Target, a putative bacterial tRNA (cytidine(34)-2'-O)-methyltransferase: MPLNIVLVEPEIPQNTGNIVRTCAATGSRLHLVRPLGFSVEDKYLKRSGLDYWNLVDITYYDSFDELREKYKDGLFYYATTKAKKTHSDVEYKDNTFIVFGKETKGLPESLLNANKEYCIRIPMVDIEAARSLNLANSVSIVVYEGLRQLKYPNMR

Starting antibody Fv: VH: QVQLQQSGPRLVRPSQTLSLTCAISGDSITNPDSEWSWIRQSPSRGLEWLGYTEYLGSFTNEYAVSVKSRITVNPDTSRNQFTLQLNSVTPEDTALYYCARVHVDDSGVFSEYWGQGTLVTVSS VL: QSALTQPASVSGSPGQSITISCTGTSSDDEWEQSITWYQQHPDKAPKVLLYYSIFRPSGVSSRFSGSKSGNTASLTISGLQAEDQADYHCSSDLPDEGDVFGGGTKLTVL

Predicted complex (target, then binder):
């Protein structure tokens, strides 16, 4: 069954639009936590999402706490460059949530500290110029590791 | 390096068509990451976005509501340029006209380059 | 009367920080605008300082920063320098209006 991608306060519309494409291609649900750094009518958001926007189950929330309460029994992983575990060191199950922060700051420190054992990191070479990945690329990498473990359900 | 070179007449009589050309070097008018815009500036109205064209499998245009009934932006792939046509001009269309390239890649990296500007006077 | 409101002028002394606001006239508080900021020196075309309200293009000094709250955006110039004396414009894609520019702000460095 699908994975759940959570974007907390995303700032760049092209990244969100590209993530919509990934969600459409993978059967994943998308969860957007306000405030967004752009209008949902933004032309670059719509252009990046193209025909895929209507294929994806997209839900909006006024806070992460609202989402977390709605899915209080859910399995949540939190993406951060500061985690000890890699994205492949954890087990992904049906309906797992993967939470990504804003492009400029990532996730709030308070959220990460409260969930240390569920934080995950994409391994990267230790080069200053390559310290972070584009948000849309990060989502794709983690989603496809989860899908690999789930054996690509309903996918060819 | 992108460059935009503007050309066209600087004096246009009322009721005629204002026509300006923007020649592109260092990029292609069919680049899907680029939007090709016309903007004008006058003391009374400040900066006004007039319209743009872009290529996403075919050319599409968007125009400002204030000029939508009078404006056409025409891409020309063979010459790698685009033109502004503004019909039925009045002295209120006197302005400094700019063409511009807005380039936004899939990661949201933004750049914008403007031509040198052409002062067009609409007068008898 | 632009749909984006900017102060007509601001001034500051070298080394100070100054802030220029850009406010939409919308009564819809749930409208989240993305603002582009431009700097324009006399007799030159505008150049982008910030896009998506807070991001700097390559080559723009970190002295320029942006913030956003509701339908209002702010451009902050820290460590004011003589060459910062220019006109500053905001723009956005507004509901019902399309792409618009603010009326512009003249910054005078004293």
């Amino acid at each position: 069954m699908p994975l759940n991608i959570v974007l907390v306060e995303p700032e760049i519309p092209q990244n969100t639009g590209n993530i919509v494409r990934t969600c459409a291609a993978t059967g994943s649900r998308l969860h957007l936590v306000r405030p967004l750094g752009f209008s949902v009518e933004d032309k670059y958001l719509k252009r990046s999402g193209l025909d895929y926007w209507n294929l994806v189950d997209i839900t909006y929330y006024d806070s992460f706490d609202e989402l977390r309460e709605k899915y209080k029994d859910g399995l949540f992983y939190y993406a951060t460059t500061k985690a000890k575990k890699t994205h492949s060191d954890v087990e992904y199950k049906d309906n797992t949530f993967i939470v990504f922060g804003k492009e400029t700051k990532g996730l709030p420190e308070s959220l990460l500290n409260a969930n240390k054992e569920y934080c995950i990191r994409i391994p990267m070479v230790d080069i200053e110029a390559a310290r972070s990945l584009n948000l849309a690329n990060s989502v794709s990498i983690v989603v496809y590791e989860g899908l690999r473990q789930l054996k690509y359900p309903n996918m060819r | 390096q992108v460059q935009l070179q503007q050309s066209g007449p600087r004096l246009v009589r009322p009721s005629q068509t204002l026509s300006l050309t923007c020649a592109i070097s260092g990029d292609s008018i069919t680049n899907p990451d680029s939007e090709w815009s016309w903007i004008r500036q006058s003391p009374s109205r400040g900066l006004e976005w007039l319209g743009y064209t872009e290529y996403l499998g075919s050319f599409t245009n968007e125009y400002a509501v204030s000029v939508k009934s009078r404006i056409t932006v025409n891409p020309d792939t063979s010459r790698n340029q685009f033109t502004l046509q503004l019909n039925s001009v009045t002295p209120e269309d006197t302005a400094l006209y700019y063409c511009a390239r807005v380039h936004v890649d899939d990661s949201g990296v933004f750049s914008e380059y403007w031509g040198q500007g052409t002062l067009v006077t609409v007068s008898s | 009367q632009s749909a984006l409101t900017q102060p007509a002028s601001v001034s500051g002394s070298p080394g100070q920080s100054i802030t220029i606001s850009c406010t939409g006239t919308s009564s819809d508080d749930e409208w989240e605008q993305s603002i582009t900021w431009y700097q324009q020196h006399p007799d030159k075309a505008p150049k982008v300082l910030l896009y998506y309200s807070i991001f700097r293009p390559s080559g723009v000094s970190s002295r320029f920063s942006g913030s956003k709250s509701g339908n209002t955006a702010s451009l902050t110039i820290s460590g004011l320098q003589a060459e910062d004396q220019a006109d500053y414009h905001c723009s956005s894609d507004l509901p019902d209006e399309g792409d618009v520019f603010g009326g512009g702000t003249k910054l005078t460095v004293l």

Numbering is sequential along each chain; binder residues carry VH or VL, and unprefixed residues belong to the target. One side of the site is a basic helix. There VH Glu35 forms salt bridges with Lys43 and Arg47, VH Glu54 pairs with Arg47, and VH Leu56 rests against the same arginine. VH Val104 lies against Tyr44 and Gln14. On the other side, VL Tyr52 and VL Phe55 cover the stretch from Glu11 to Gln14, along with Thr104, while VL Glu32 makes a backbone-to-backbone hydrogen bond with the loop residue Ser39. All structures and binding effects here are computed, and none has been measured.

The first variant is VH Ser107Tyr + VL Phe55Trp. The serine, in CDR-H3, grazes Ile12, Gln14, Asn15 and Asn134, and the phenylalanine, in CDR-L2, lies against Glu11, Ile12 and Thr104. Predicted affinity decreases sharply, and no reliable complex is modelled. Both side chains grow, so crowding near Ile12 is plausible, but neither mutation can be singled out.

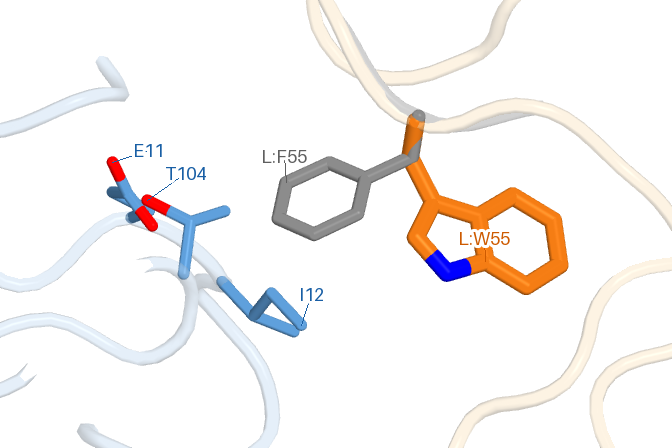
VL Phe55Trp, laid onto the earlier design's pose beside target Glu11, Ile12 and Thr104, with the old side chain gray, the new one orange and target residues blue. Throughout, dashed lines are the polar contacts of just the one model drawn; the text follows the consensus of the predictions, so the two can differ.

Next comes VH Gly108Val + VL Ser34Gly. The CDR-H3 glycine lightly touches Ile12 and Gln14, and the CDR-L1 serine just reaches Gly37 and Asp42. The pair is expected to hurt badly. The Fv has no dependable placement, so there are no new contacts to read. A branched valine may not suit the space or backbone shape at VH 108, and a new glycine could loosen CDR-L1.

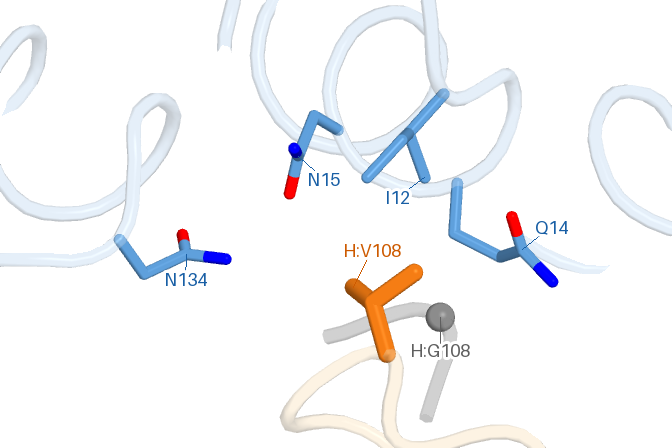
VH Gly108Val with target Ile12, Gln14, Asn15 and Asn134.

VH Glu35Asp + VH Ser107Tyr shortens the CDR-H1 acid that bridges Lys43 and Arg47 and meets Tyr44 through both packing and a hydrogen bond. It also replaces the serine near Asn134 again. Predicted affinity is lower. VH Asp35 keeps the salt bridges and hydrogen bond but no longer packs against Tyr44. VH Tyr107 settles against Asn134, and the VH Pro32 backbone gains a hydrogen bond to Arg47. The lost packing may outweigh these additions, or the tyrosine may carry its own cost. Since a complex is still modelled with VH Tyr107, the tryptophan probably contributed to the first variant's larger loss.

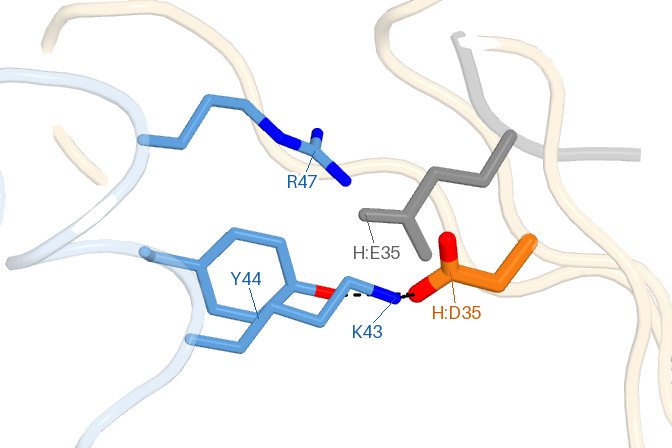
VH Glu35Asp with target Lys43, Tyr44 and Arg47.

In VH Asp106Ala + VL Tyr52Arg, the outgoing aspartate has only faint contact with Gln14 and Asn18, whereas the tyrosine covers Ile12, Pro13 and Gln14 and hydrogen-bonds to Gln14. The variant is predicted to be very harmful, with no convincing bound arrangement. Trading an aromatic ring for a charge over nonpolar Ile12 and Pro13 is a likely cause, though the alanine may contribute.

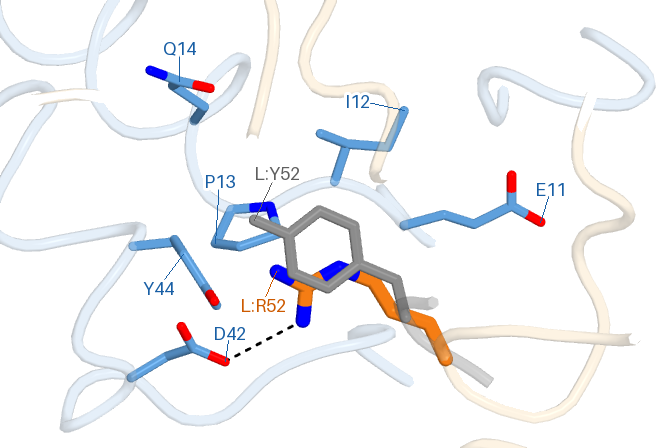
VL Tyr52Arg with target Glu11, Ile12, Pro13, Gln14, Asp42 and Tyr44.

VH Glu35Gly + VH Tyr52Trp removes the side chain that engages Lys43, Tyr44 and Arg47, and enlarges a CDR-H2 ring that skims Lys43. This is expected to reduce affinity greatly. The binding geometry becomes uncertain. Depriving the basic helix of a carboxylate partner could account for that, with the bulky indole a possible further burden.

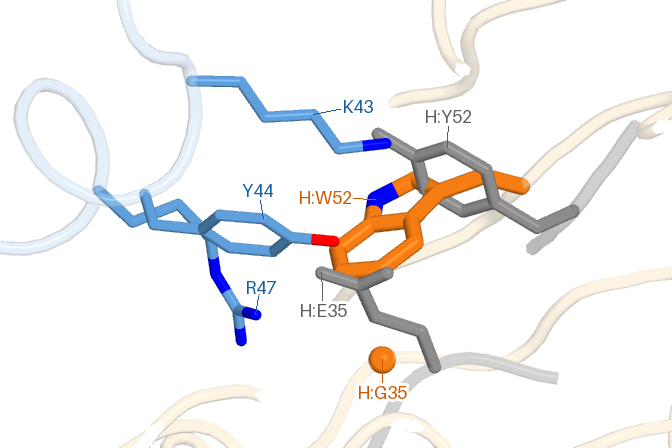
VH Tyr52Trp and VH Glu35Gly with target Lys43, Tyr44 and Arg47.

VH Tyr52Arg + VH Gly108Glu puts charges at two points of light contact, the tyrosine by Lys43 and the glycine by Ile12 and Gln14. Predicted affinity is much lower, and the Fv cannot be placed with confidence. The arginine might repel Lys43, while the glutamate might lack room where there was no side chain.

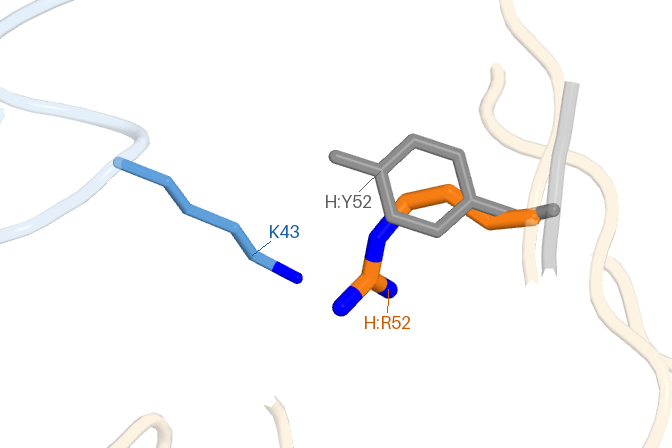
VH Tyr52Arg with target Lys43.

VH Leu56Arg + VL Asp29Lys changes the CDR-H2 leucine resting on Arg47 and a CDR-L1 aspartate with no persistent target contact. Predicted affinity increases, and this variant replaces the start as the working design. VH Arg56 still lies against Arg47, despite bringing like charges together, and VL Lys29 makes no lasting contact. The contacts do not explain the gain. Arginines can stack, and the binder's nearby acids might offset the repulsion, but an indirect effect of the lysine is also possible.

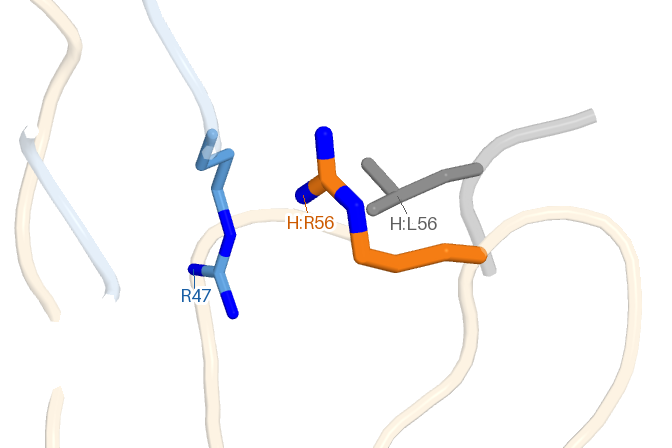
VH Leu56Arg with target Arg47.

On this background, VH Gly108Asn + VL Asp93Glu alters the glycine beside Ile12 and Gln14 and lengthens a CDR-L3 acid that just reaches Lys43. The combination is expected to hurt severely, and it yields no trustworthy complex. Valine, glutamate and asparagine at VH 108 all accompany large losses. That suggests a need for glycine's small size or backbone freedom, although each came with another mutation.

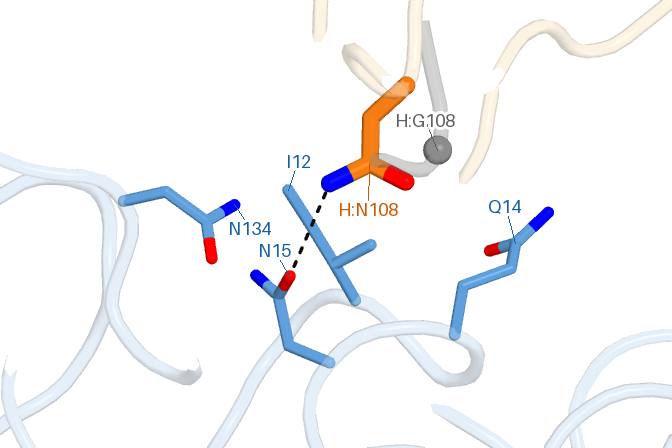
VH Gly108Asn with target Ile12, Gln14, Asn15 and Asn134.

VH Arg56Glu + VL Tyr52Met reverses the charge next to Arg47 and replaces the ring that covers Ile12 and Pro13 and hydrogen-bonds to Gln14. A large decrease in predicted affinity follows, with no well-defined binding mode. Glutamate would seem to complement Arg47, which puts suspicion on the methionine, a nonpolar residue with neither a flat face nor a hydroxyl. The two effects are not separated, however.

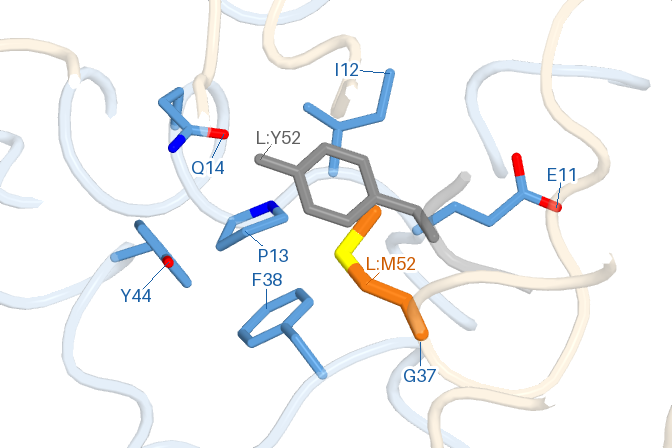
VL Tyr52Met with target residues including Ile12, Pro13, Gln14 and Tyr44.

VH Tyr52Leu + VL Tyr52Val makes two tyrosines aliphatic. In the working design the VH ring hydrogen-bonds to Lys43, and the VL ring sits on Ile12 and Pro13 while bonding to Gln14. Together the mutations are predicted to be strongly harmful, and the modelled complex is unreliable. Neither new side chain can form a hydrogen bond, and valine is probably too short to cover the same surface.

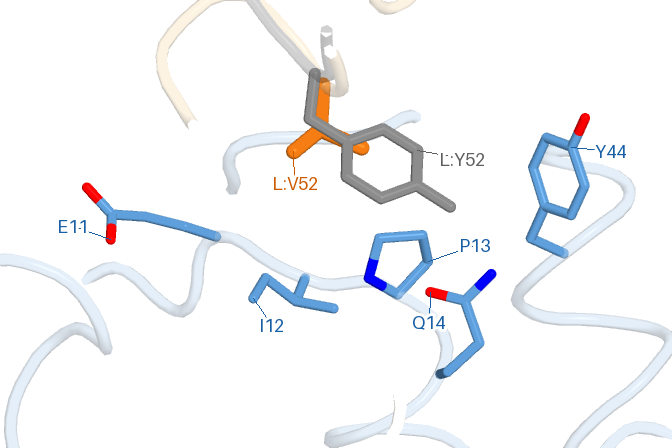
VL Tyr52Val with target Glu11, Ile12, Pro13, Gln14 and Tyr44.

VL Ser53Asn is a single mutation at a CDR-L2 serine with no stable hold on the target. It is expected to enhance affinity and joins the working design. VL Asn53 hydrogen-bonds to the backbone of Gly37. The longer amide apparently spans a gap that serine cannot, and here the gain can be assigned to one mutation.

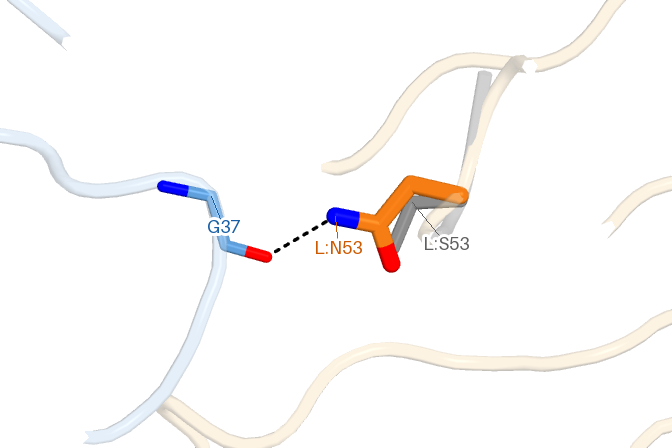
VL Ser53Asn with target Gly37.

VL Gln33Val + VL Asn53Ser replaces a CDR-L1 glutamine that leans on and hydrogen-bonds to Ser39, and reverts the asparagine bonded to Gly37. Predicted affinity is essentially unchanged, so the working design stays as it is. The Gly37 bond disappears, and VL Val33 only brushes Gly37, Phe38 and Ser39. VL Glu32 gives up its packing against Ser39 but gains a salt bridge to Arg34, and both it and VL Glu30 now rest on Pro35. These new CDR-L1 contacts may compensate for the losses.

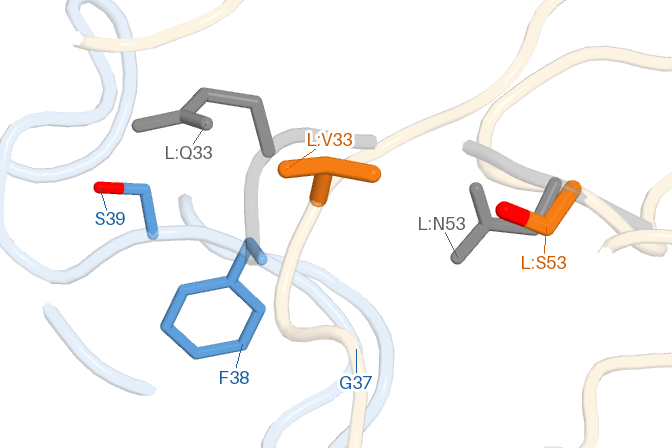
VL Gln33Val and VL Asn53Ser with target Gly37, Phe38 and Ser39.

VH Phe110Leu + VL Ile35Val trims a CDR-H3 phenylalanine in marginal contact with Tyr44 and a CDR-L1 isoleucine with no regular target contact. The pair is predicted to be helpful, and both mutations are carried forward. Neither new side chain engages the target consistently, and VL Gln33 loses its hydrogen bond to Ser39, so the contacts offer no explanation. Smaller residues might let the loops settle more favorably.

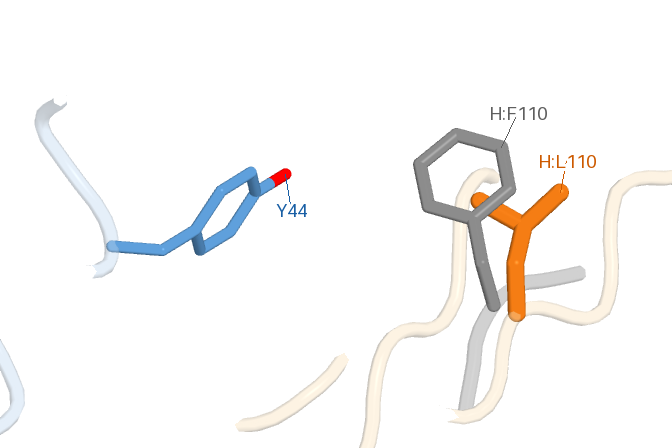
VH Phe110Leu with target Tyr44.

VH Arg56Gln + VL Gln33Arg neutralizes the residue lying on Arg47 and puts a charge on the one lying against Ser39. Predicted affinity decreases steeply. VH Gln56 still packs against Arg47, but VL Arg33 has no sustained target contact. Losing the Ser39 packing may matter, yet the valine variant tolerated weaker contact there, perhaps through its compensating contacts. Arginine's charge or bulk at VL 33 may therefore be the problem, or VH Arg56 may supply something that glutamine cannot.

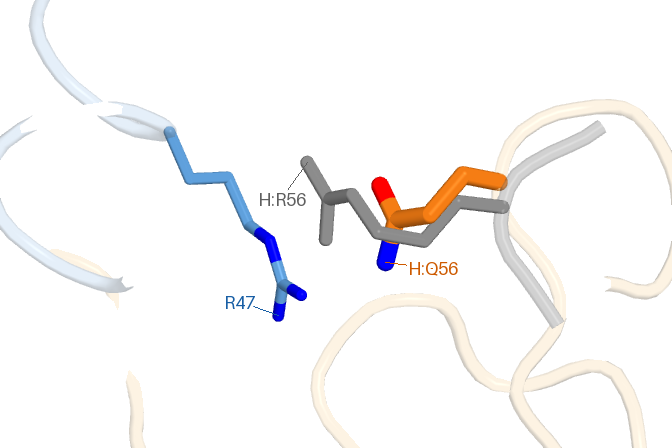
VH Arg56Gln with target Arg47.

VL Gln33Thr + VL Ser34Tyr changes neighbors in CDR-L1, the glutamine against Ser39 and the serine at the edge of Gly37. This variant is expected to reduce affinity. VL Tyr34 lies against Phe38 and Asp42 and hydrogen-bonds to Asp42, but VL Thr33 scarcely reaches Ser39, and VL Asn53 loses its bond to Gly37. The large ring may win its contacts by displacing more useful ones.

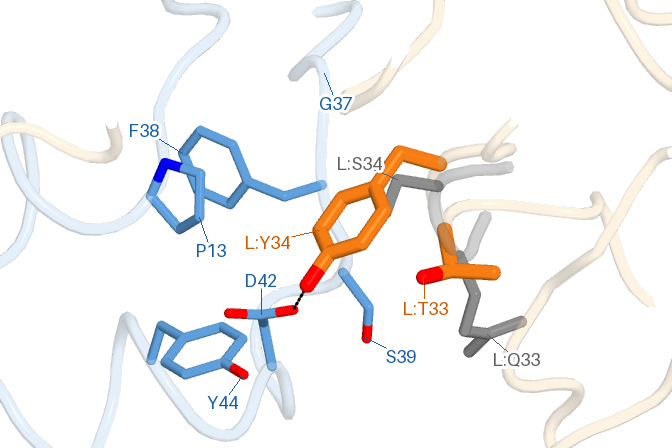
VL Ser34Tyr and VL Gln33Thr with target residues including Gly37, Phe38, Ser39 and Asp42.

VL Tyr52Thr + VL Phe55Ala shrinks two CDR-L2 aromatics. The tyrosine now covers Ile12, Pro13, Gln14 and Tyr44 and bonds to Gln14, while the phenylalanine covers Glu11, Ile12 and Thr104. Predicted affinity is far lower, and no credible complex emerges. Such small side chains probably leave the surface around Ile12 uncovered.

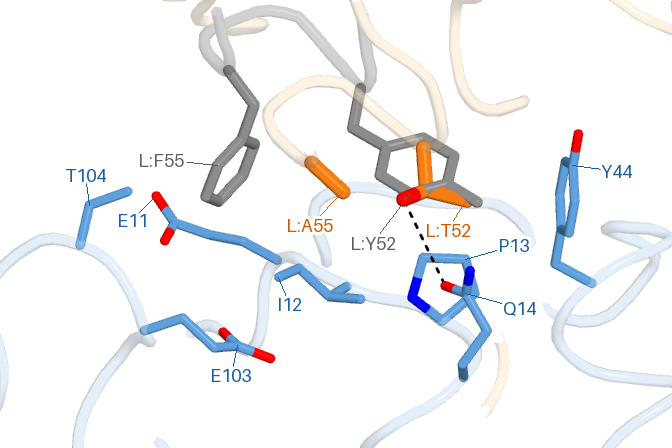
VL Tyr52Thr and VL Phe55Ala with target residues including Glu11, Ile12, Pro13, Gln14, Tyr44 and Thr104.

The best design overall is the working design, carrying VH Leu56Arg + VH Phe110Leu + VL Asp29Lys + VL Ile35Val + VL Ser53Asn. Its predicted affinity is much higher than that of the start, and its interface is modelled with confidence.

Final sequence: VH: QVQLQQSGPRLVRPSQTLSLTCAISGDSITNPDSEWSWIRQSPSRGLEWLGYTEYRGSFTNEYAVSVKSRITVNPDTSRNQFTLQLNSVTPEDTALYYCARVHVDDSGVLSEYWGQGTLVTVSS VL: QSALTQPASVSGSPGQSITISCTGTSSDKEWEQSVTWYQQHPDKAPKVLLYYNIFRPSGVSSRFSGSKSGNTASLTISGLQAEDQADYHCSSDLPDEGDVFGGGTKLTVL

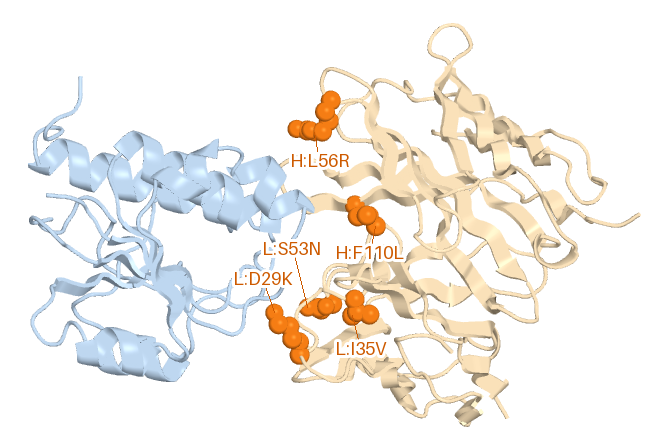
The whole final complex, with the target pale blue, the binder pale orange and side chains that differ from the start as orange spheres.

The predictions favor a binder that meets the target's basic helix with acids and its Ile12 and Pro13 surface with aromatic rings. On the helix, that means glutamate at VH 35, reaching Lys43, Tyr44 and Arg47, glutamate at VH 54 for Arg47, and tyrosine at VH 52 to hydrogen-bond with Lys43. VH Val104 packs against Tyr44, and arginine is accepted at VH 56 despite the neighboring positive charge. Around Ile12, the favored residues are tyrosine at VL 52, which also bonds to Gln14, and phenylalanine at VL 55. Along the target loop, asparagine at VL 53 reaches the Gly37 backbone and is the only gain isolated to one mutation, while VL Glu32 and VL Gln33 hold Ser39. Slightly smaller nonpolar residues at VH 110 and VL 35 are favored as a pair.

The evidence on what to avoid comes from paired mutations and is less certain for any one position. The predictions disfavor replacing the rings at VH 52, VL 52 or VL 55, shortening or removing the acid at VH 35, and giving VH Gly108 a side chain. They also weigh against arginine at VL 33 and against tyrosine at VH 107 or VL 34, where added contacts come with the loss of existing ones.